# Nanobody substitutions at the surface of Immunity protein 8

The nanobody covers a patch of Streptomyces Immunity protein 8 made of strands, neighbouring loops and the edge of a helix. The surface is largely acidic, with hydrophobic and aromatic side chains among the carboxylates.

Target sequence: MILPLTHERAELVEVVRIGDPAGQLGSRGLSGEVVEVWVEDEAREALGLAAELPDSAKYRCFLPGWGIRAYDIDDPGPDPLFEVAFCFQCNGARIWGRDVPEELRRQDFDAQSPAGRELLRRFRACVAS

Starting nanobody: QVQLVESGGGLVQPGGSLRLSCAASGFRFRHYPMNWYRQVPGQGLEWVTSILGERLIKYADSVKGRFTVSRDNPKSTVSLQMNSLKPEDTGVYYCMAYRGPSNEDSHWGQGTQVTVSS

Computed backbone of the complex, before any changes:
Amino acid sequence: MILPLTHERAELVEVVRIGDPAGQLGSRGLSGEVVEVWVEDEAREALGLAAELPDSAKYRCFLPGWGIRAYDIDDPGPDPLFEVAFCFQCNGARIWGRDVPEELRRQDFDAQSPAGRELLRRFRACVAS
Amino acid sequence: QVQLVESGGGLVQPGGSLRLSCAASGFRFRHYPMNWYRQVPGQGLEWVTSILGERLIKYADSVKGRFTVSRDNPKSTVSLQMNSLKPEDTGVYYCMAYRGPSNEDSHWGQGTQVTVSS
């Protein structure tokens, strides 16, 4: 999966649980509950896993359960660098952001890849108790 | 319920030192960015410092080199070591927790008074 170049400036990643997956269709941005924040090595590793996702899966639905918002904390605005919604059932992702190129906004990924399984494991760990 | 309780404020002479502490409860402290703000009478809240993880720390220019923030995740505390204090540092210091820039669930302590005066 190709991340926006701005991912290199990300210092903080919000982890979002998407409670209404169908509500993301036609959305202008990621919505859901922030369930965890990743910083430092955790943020870098999660972005690395997303970048390693293979891009050759077919995509017919979009019912995302998880997302991220990536931030540069030194930027004074509240806006993220970009947001991603991941559909692990549908092998699809959507990316939003002011400076996100059109060609990156809809991508497929293999959720069953090693990177896909590890990323989903990390998402699920945020709500496990 | 989330609770943040600040302590360690007091009266100190210019050039002196104080150590503020913030005791947190009611949430998974390890996963929260922690912040210090201060209120000077007649002014809005001024951001002082943020500690986002173990090493990712930001300071306001007015306190760089004089203040050091730290956290103790096992004890659910954040501390602010304030050295070389100036009269301009006088104010009510608040500890604040939130889950990132988009977070609607900001939690504030009640504050601790710091007075720097001859």

All structures and binding outcomes here come from computational prediction, and none is measured. Numbering runs sequentially along each chain, without an antibody numbering scheme. Substitutions are always in the nanobody, and each variant is compared with the parent, the best design so far, which carries forward unless replaced.

## The CDR2 and CDR3 contacts

Leu56His in CDR2 with Ser102Trp in CDR3 is predicted to bind worse. In the parent, Leu56 rests against target Glu11 and Glu40, while Ser102 hydrogen bonds to target Glu14 and Arg69. The variant cannot be placed reliably, though losing the serine hydroxyl may contribute.

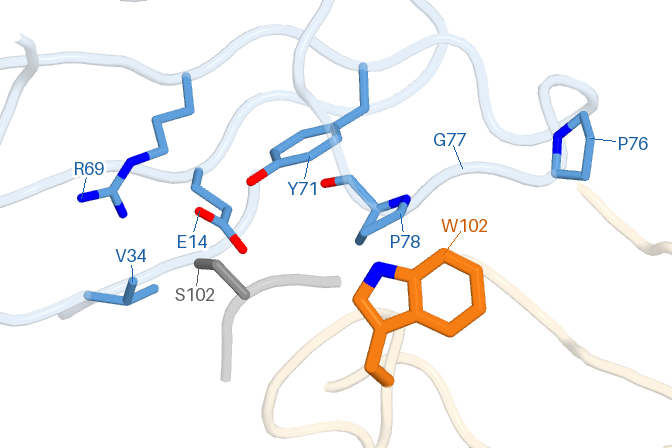
Ser102Trp overlaid on the parent's pose near target Glu14, Arg69 and Tyr71, with the old side chain gray, the new one orange and target residues blue. In every panel, a dashed line is a polar contact in that particular model; the text goes by what most predictions agree on, which may be fewer bonds.

With Glu54Ala, Lys58His and Arg99Tyr, predicted binding is sharply reduced. The parent's Lys58 forms salt bridges with target Glu11 and Asp74, Arg99 bonds to the backbone of target Val35, and Glu54 makes a backbone hydrogen bond to target Glu40. No clear binding mode remains, and removing two positive charges plausibly suits this acidic surface poorly.

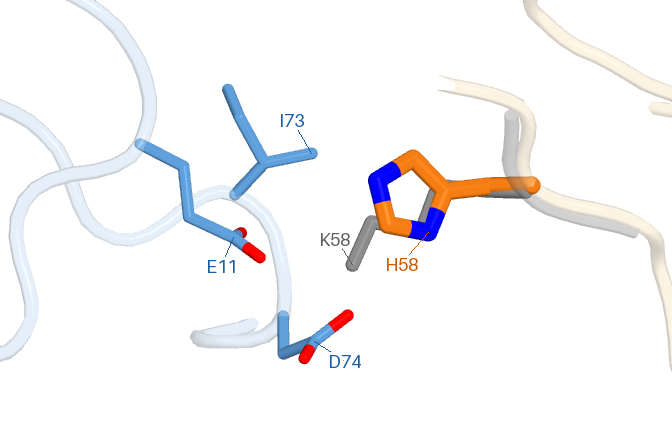
Lys58His overlaid on the parent's pose beside target Glu11, Ile73 and Asp74.

The combination of Pro33Asn, Gly53Pro and Asn103Thr scores far below the parent. The original residues, one in each CDR, only graze the target, so lost contacts hardly explain the variant's uncertain placement. Moving prolines and removing a glycine could instead reshape the loops.

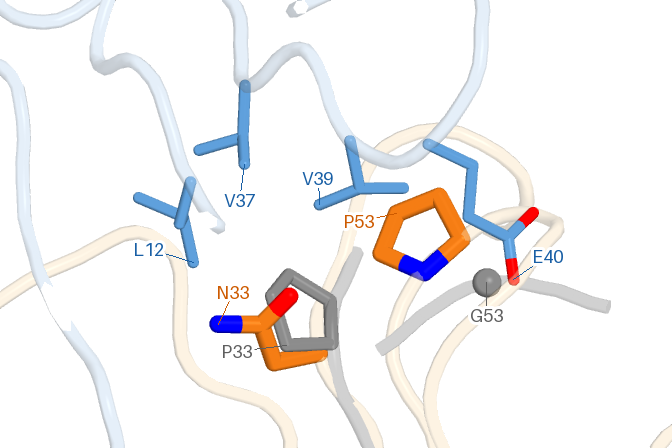
Pro33Asn and Gly53Pro overlaid on the parent's pose near target Leu12, Val37, Val39 and Glu40.

Glu54Tyr, Gly100Pro and Pro101Val together are predicted to bind much worse. The parent's Pro101 sits against target Leu12, Glu14 and Tyr71, while Gly100 makes only glancing contact. Shifting the proline by one position may distort CDR3, but the model settles on no arrangement that would show this.

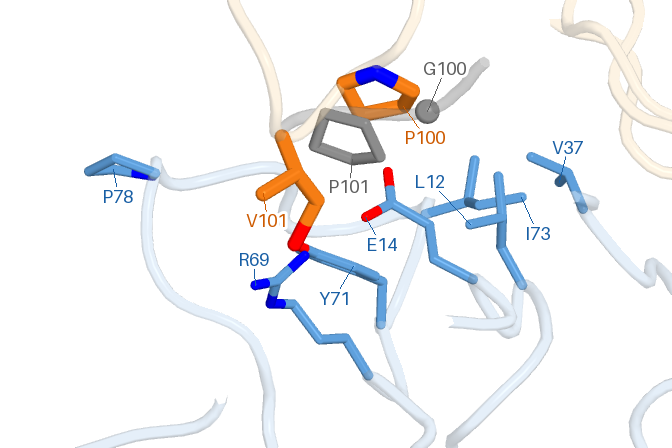
Pro101Val and Gly100Pro with target Leu12, Glu14, Tyr71 and Ile73.

Pairing Glu54Ser with Leu56Val is expected to hurt considerably. Both original residues hydrogen bond to target Glu40 through backbone, which the replacements could in principle preserve. The new complex is unresolved, but valine may be too short to reproduce leucine's packing against target Glu11 and Glu40.

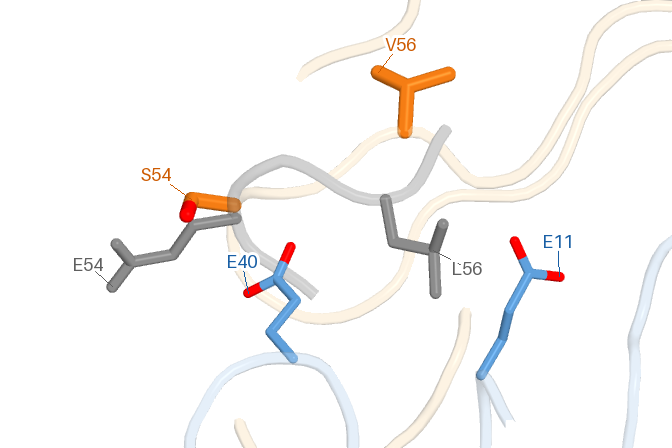
Leu56Val and Glu54Ser overlaid on the parent's pose beside target Glu11 and Glu40.

Gly53Lys, Arg99Ser and Pro101Trp are predicted to impair binding severely, leaving no dependable pose. Serine lacks the reach of Arg99 toward target Val35. Bulk also arrives where Gly53 skirts target Val39 and Glu40 and where Pro101 meets target Tyr71, so several causes are possible.

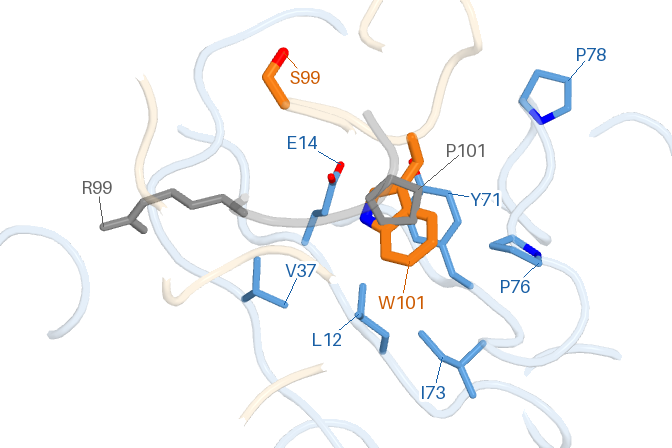
Pro101Trp and Arg99Ser with target Leu12, Glu14, Val37 and Tyr71.

## CDR1, CDR3 and the target's strands

His31Trp alone, in CDR1, scores far below the parent. His31 lies against target Glu36, and the tryptophan variant finds no convincing placement. The larger ring may be hard to accommodate with the rest of this parent unchanged.

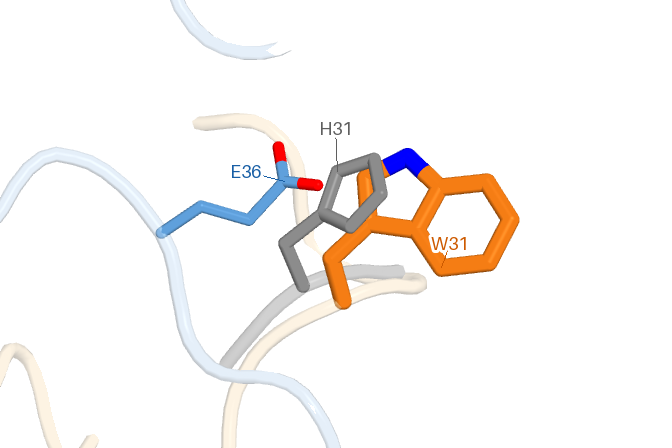
His31Trp overlaid on the parent's pose next to target Glu36.

For Leu56Val with Ser102Thr, predicted binding is greatly reduced. Threonine keeps a hydroxyl but adds a branch where serine bonds to target Glu14 and Arg69, and valine again shortens the side chain facing target Glu11. With the orientation uncertain, neither can be singled out.

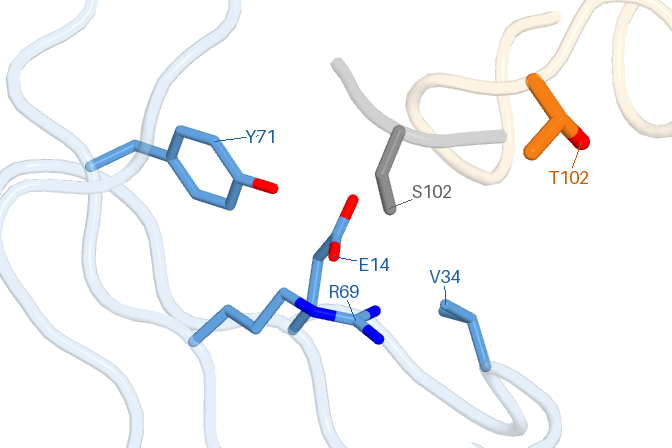
Ser102Thr overlaid on the parent's pose near target Glu14, Val34, Arg69 and Tyr71.

His31Trp with Gly100Phe is predicted to bind better, and this variant becomes the parent. The nanobody shifts, and Trp31 spreads along target Val34, Val35, Glu36 and Val37, hydrogen bonding to Glu36. Phe100 lies against target Tyr71, Ile73 and Pro76, giving a hydrophobic patch an aromatic partner where glycine offered almost nothing.

In the new pose, nanobody Arg30 forms a salt bridge with target Glu36, while Ser102 loses its bonds to target Glu14. Since His31Trp alone scores poorly, Phe100 appears to permit a pose that accommodates the tryptophan. Gly100Phe is not tested alone.

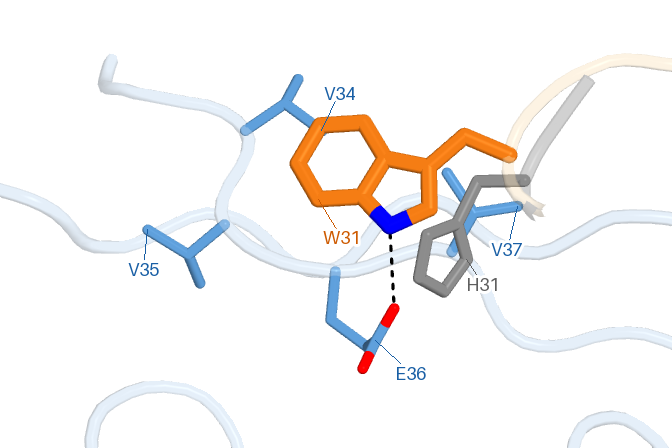
His31Trp with target Val34, Val35, Glu36 and Val37, the old nanobody overlaid on the new pose.

## CDR2 around target Glu40

Gly53Lys with Glu54Leu is expected to hurt badly, and no well-defined complex emerges. The parent's Gly53 lies close to target Val39 and Glu40, next to the backbone bond made by Glu54. Despite its complementary charge, lysine may crowd this turn or strain its backbone.

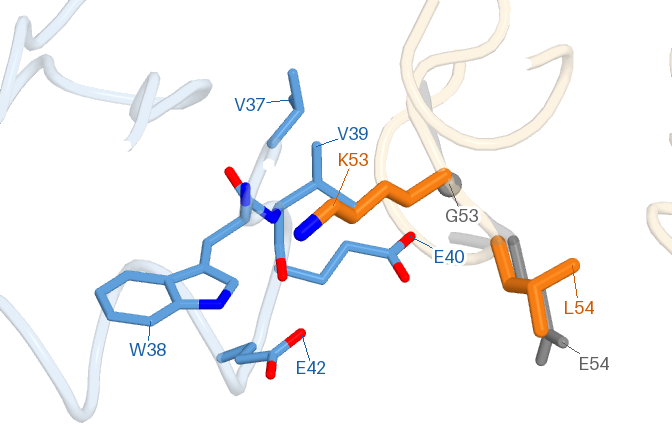
Gly53Lys and Glu54Leu overlaid on the parent's pose along target Val37 to Glu40 and Glu42.

Glu54Ala leaves predicted binding essentially unchanged, and the parent keeps its glutamate. Alanine makes the same backbone hydrogen bond to target Glu40, suggesting that the main chain does the work here.

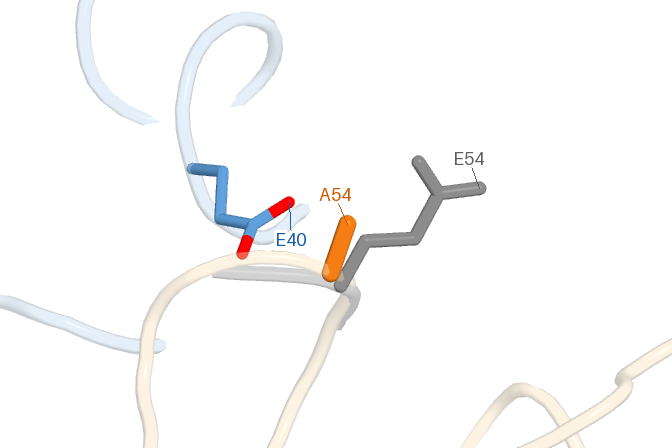
Glu54Ala beside target Glu40.

Arg28Ser, Leu56Lys and Tyr98Ile together score far below the parent, with no trustworthy placement. Arg28 has no lasting target contact in this parent, and Tyr98 only brushes target Pro76. Replacing Leu56 against target Glu11 and Glu40 is the most direct interface change, and adding a positive charge there does not rescue the combination.

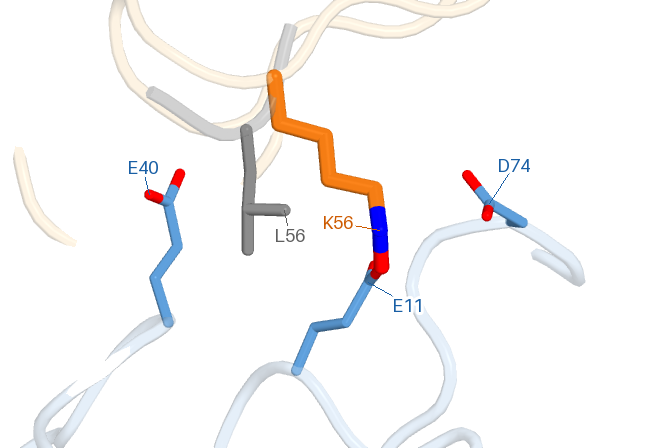
Leu56Lys with target Glu11, Glu40 and Asp74.

Leu56Trp is predicted to improve binding and is carried forward. Tryptophan keeps the contact with target Glu11 and the backbone bond to target Glu40, trading packing against Glu40 for packing against target Ile73 and Asp74. Nanobody Leu52 now touches Glu40, and Gly53 gains a backbone bond to it. Nanobody Lys58 loses its salt bridge to Glu11 and its packing against Ile73 and Asp74, so the broad ring and added CDR2 contacts appear to outweigh that ion pair.

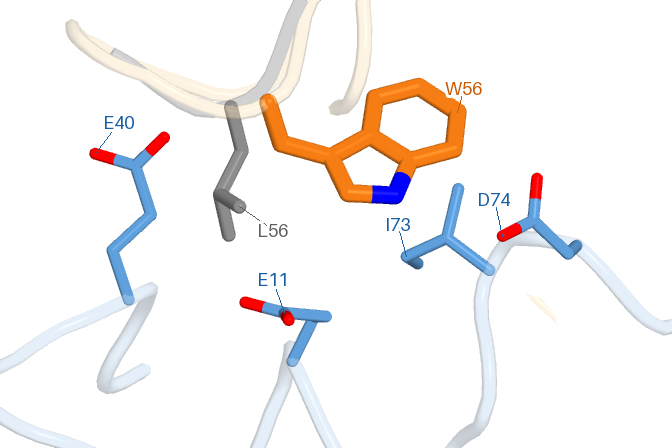
Leu56Trp among target Glu11, Glu40, Ile73 and Asp74.

## The loops facing target Glu14, Glu40 and Tyr71

With Lys58Thr, Arg99Thr and Ser102Gln, predicted binding is much reduced and the docking becomes ambiguous. Lys58 and Ser102 have little or no contact in this parent, whereas Arg99 now forms a salt bridge with target Glu14. Threonine cannot supply that bridge, making its loss a likely contributor.

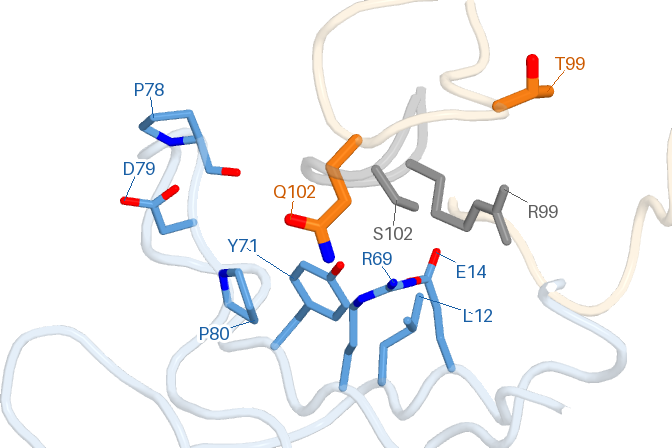
Ser102Gln and Arg99Thr overlaid on the parent's pose near target Leu12, Glu14, Arg69 and Tyr71.

Gly53Ser, Trp56Phe and Arg99Lys are predicted to bind far worse. Serine adds a side chain at the backbone bond to target Glu40, phenylalanine offers less surface to target Ile73 and Asp74, and lysine alters the charged group facing target Glu14. Each looks conservative, yet together they yield no reliable complex.

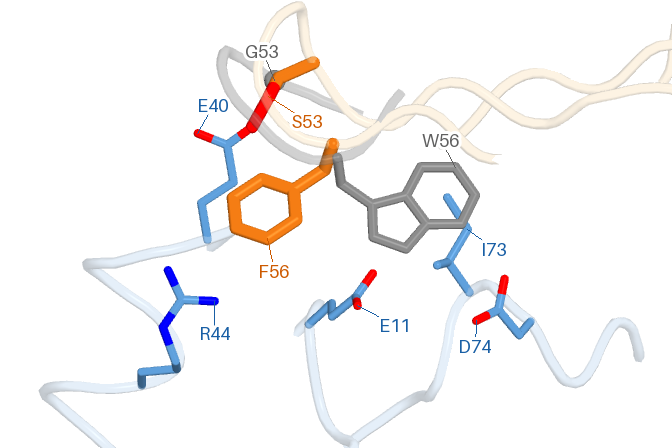
Trp56Phe and Gly53Ser with target Glu11, Glu40, Arg44, Ile73 and Asp74.

Pro33Glu, Leu52Tyr and Pro101Arg are expected to hurt greatly, leaving the nanobody's position in doubt. The parent's Pro33 and Pro101 touch target Leu12 and Tyr71 respectively, and Leu52 nestles against target Glu11, Val39 and Glu40. Charged or larger replacements may disrupt these compact contacts.

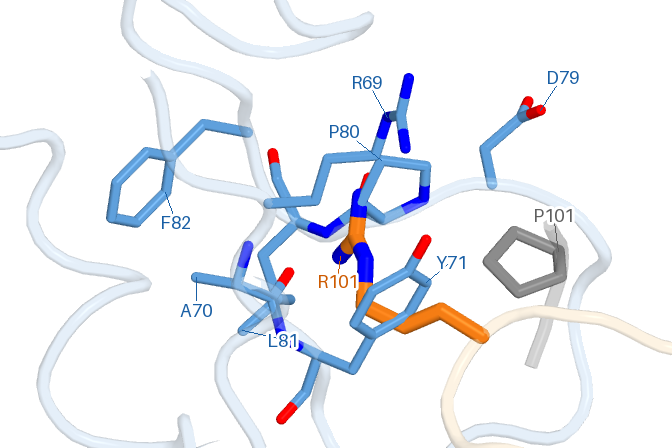
Pro101Arg overlaid on the parent's pose near target Arg69, Tyr71, Asp79 and Phe82.

Arg55His, Ser102Tyr and Asn103Pro together are predicted to bind far better, giving the new parent. Arg55 forms a salt bridge with target Asp41 but also sits near the like charge of target Arg44. Histidine gives up the bridge, probably eases the repulsion, and lies against target Glu40 while keeping the backbone bond to it.

Tyr102 both touches and hydrogen bonds to target Glu14, where serine had no lasting contact. Pro103, like the asparagine, makes no persistent contact but may stiffen CDR3. Nanobody Trp56 also gains a hydrogen bond to target Asp74, and Pro33 moves from target Leu12 to Ile73. The three substitutions' contributions cannot be separated.

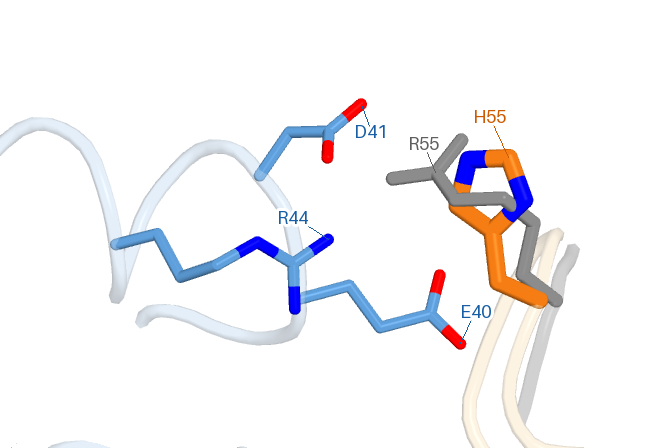
Arg55His near target Glu40, Asp41 and Arg44.

## What this surface favors

The best design carries His31Trp, Arg55His, Leu56Trp, Gly100Phe, Ser102Tyr and Asn103Pro. It is predicted to bind far better than the starting nanobody, with a confidently modelled interface.

Final nanobody: QVQLVESGGGLVQPGGSLRLSCAASGFRFRWYPMNWYRQVPGQGLEWVTSILGEHWIKYADSVKGRFTVSRDNPKSTVSLQMNSLKPEDTGVYYCMAYRFPYPEDSHWGQGTQVTVSS

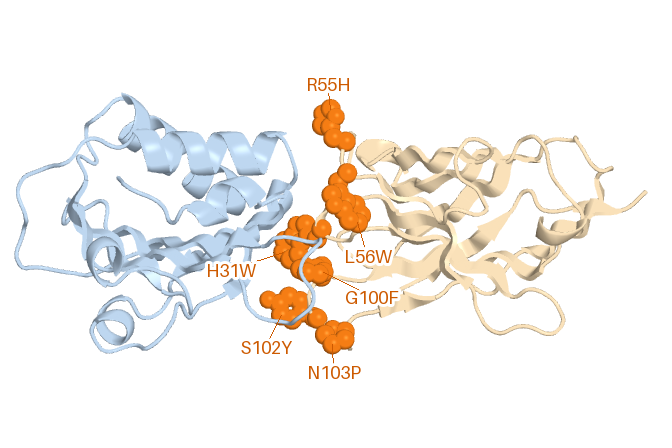
The final complex, with the target pale blue, the nanobody pale orange and side chains that differ from the start as orange spheres.

Despite the target's acidity, the predictions favor aromatic side chains, often ones that can also donate a hydrogen bond. Nanobody Trp31 covers target Val34 to Val37 when paired with Phe100 against target Tyr71 and Ile73. Trp56 spans target Glu11, Ile73 and Asp74, and Tyr102 meets target Glu14. Nanobody Arg30 and Arg99 supply salt bridges to target Glu36 and Glu14.

Nanobody positions 53 to 56 hold target Glu40 through backbone bonds, with alanine tolerated at 54 and histidine at 55 apparently avoiding a charge conflict with target Arg44. The predictions disfavor introducing Trp31 without Phe100. They also argue against replacing Gly53, Arg99, Pro33 or Pro101, or shrinking residue 56, although that evidence comes entirely from variants with several substitutions.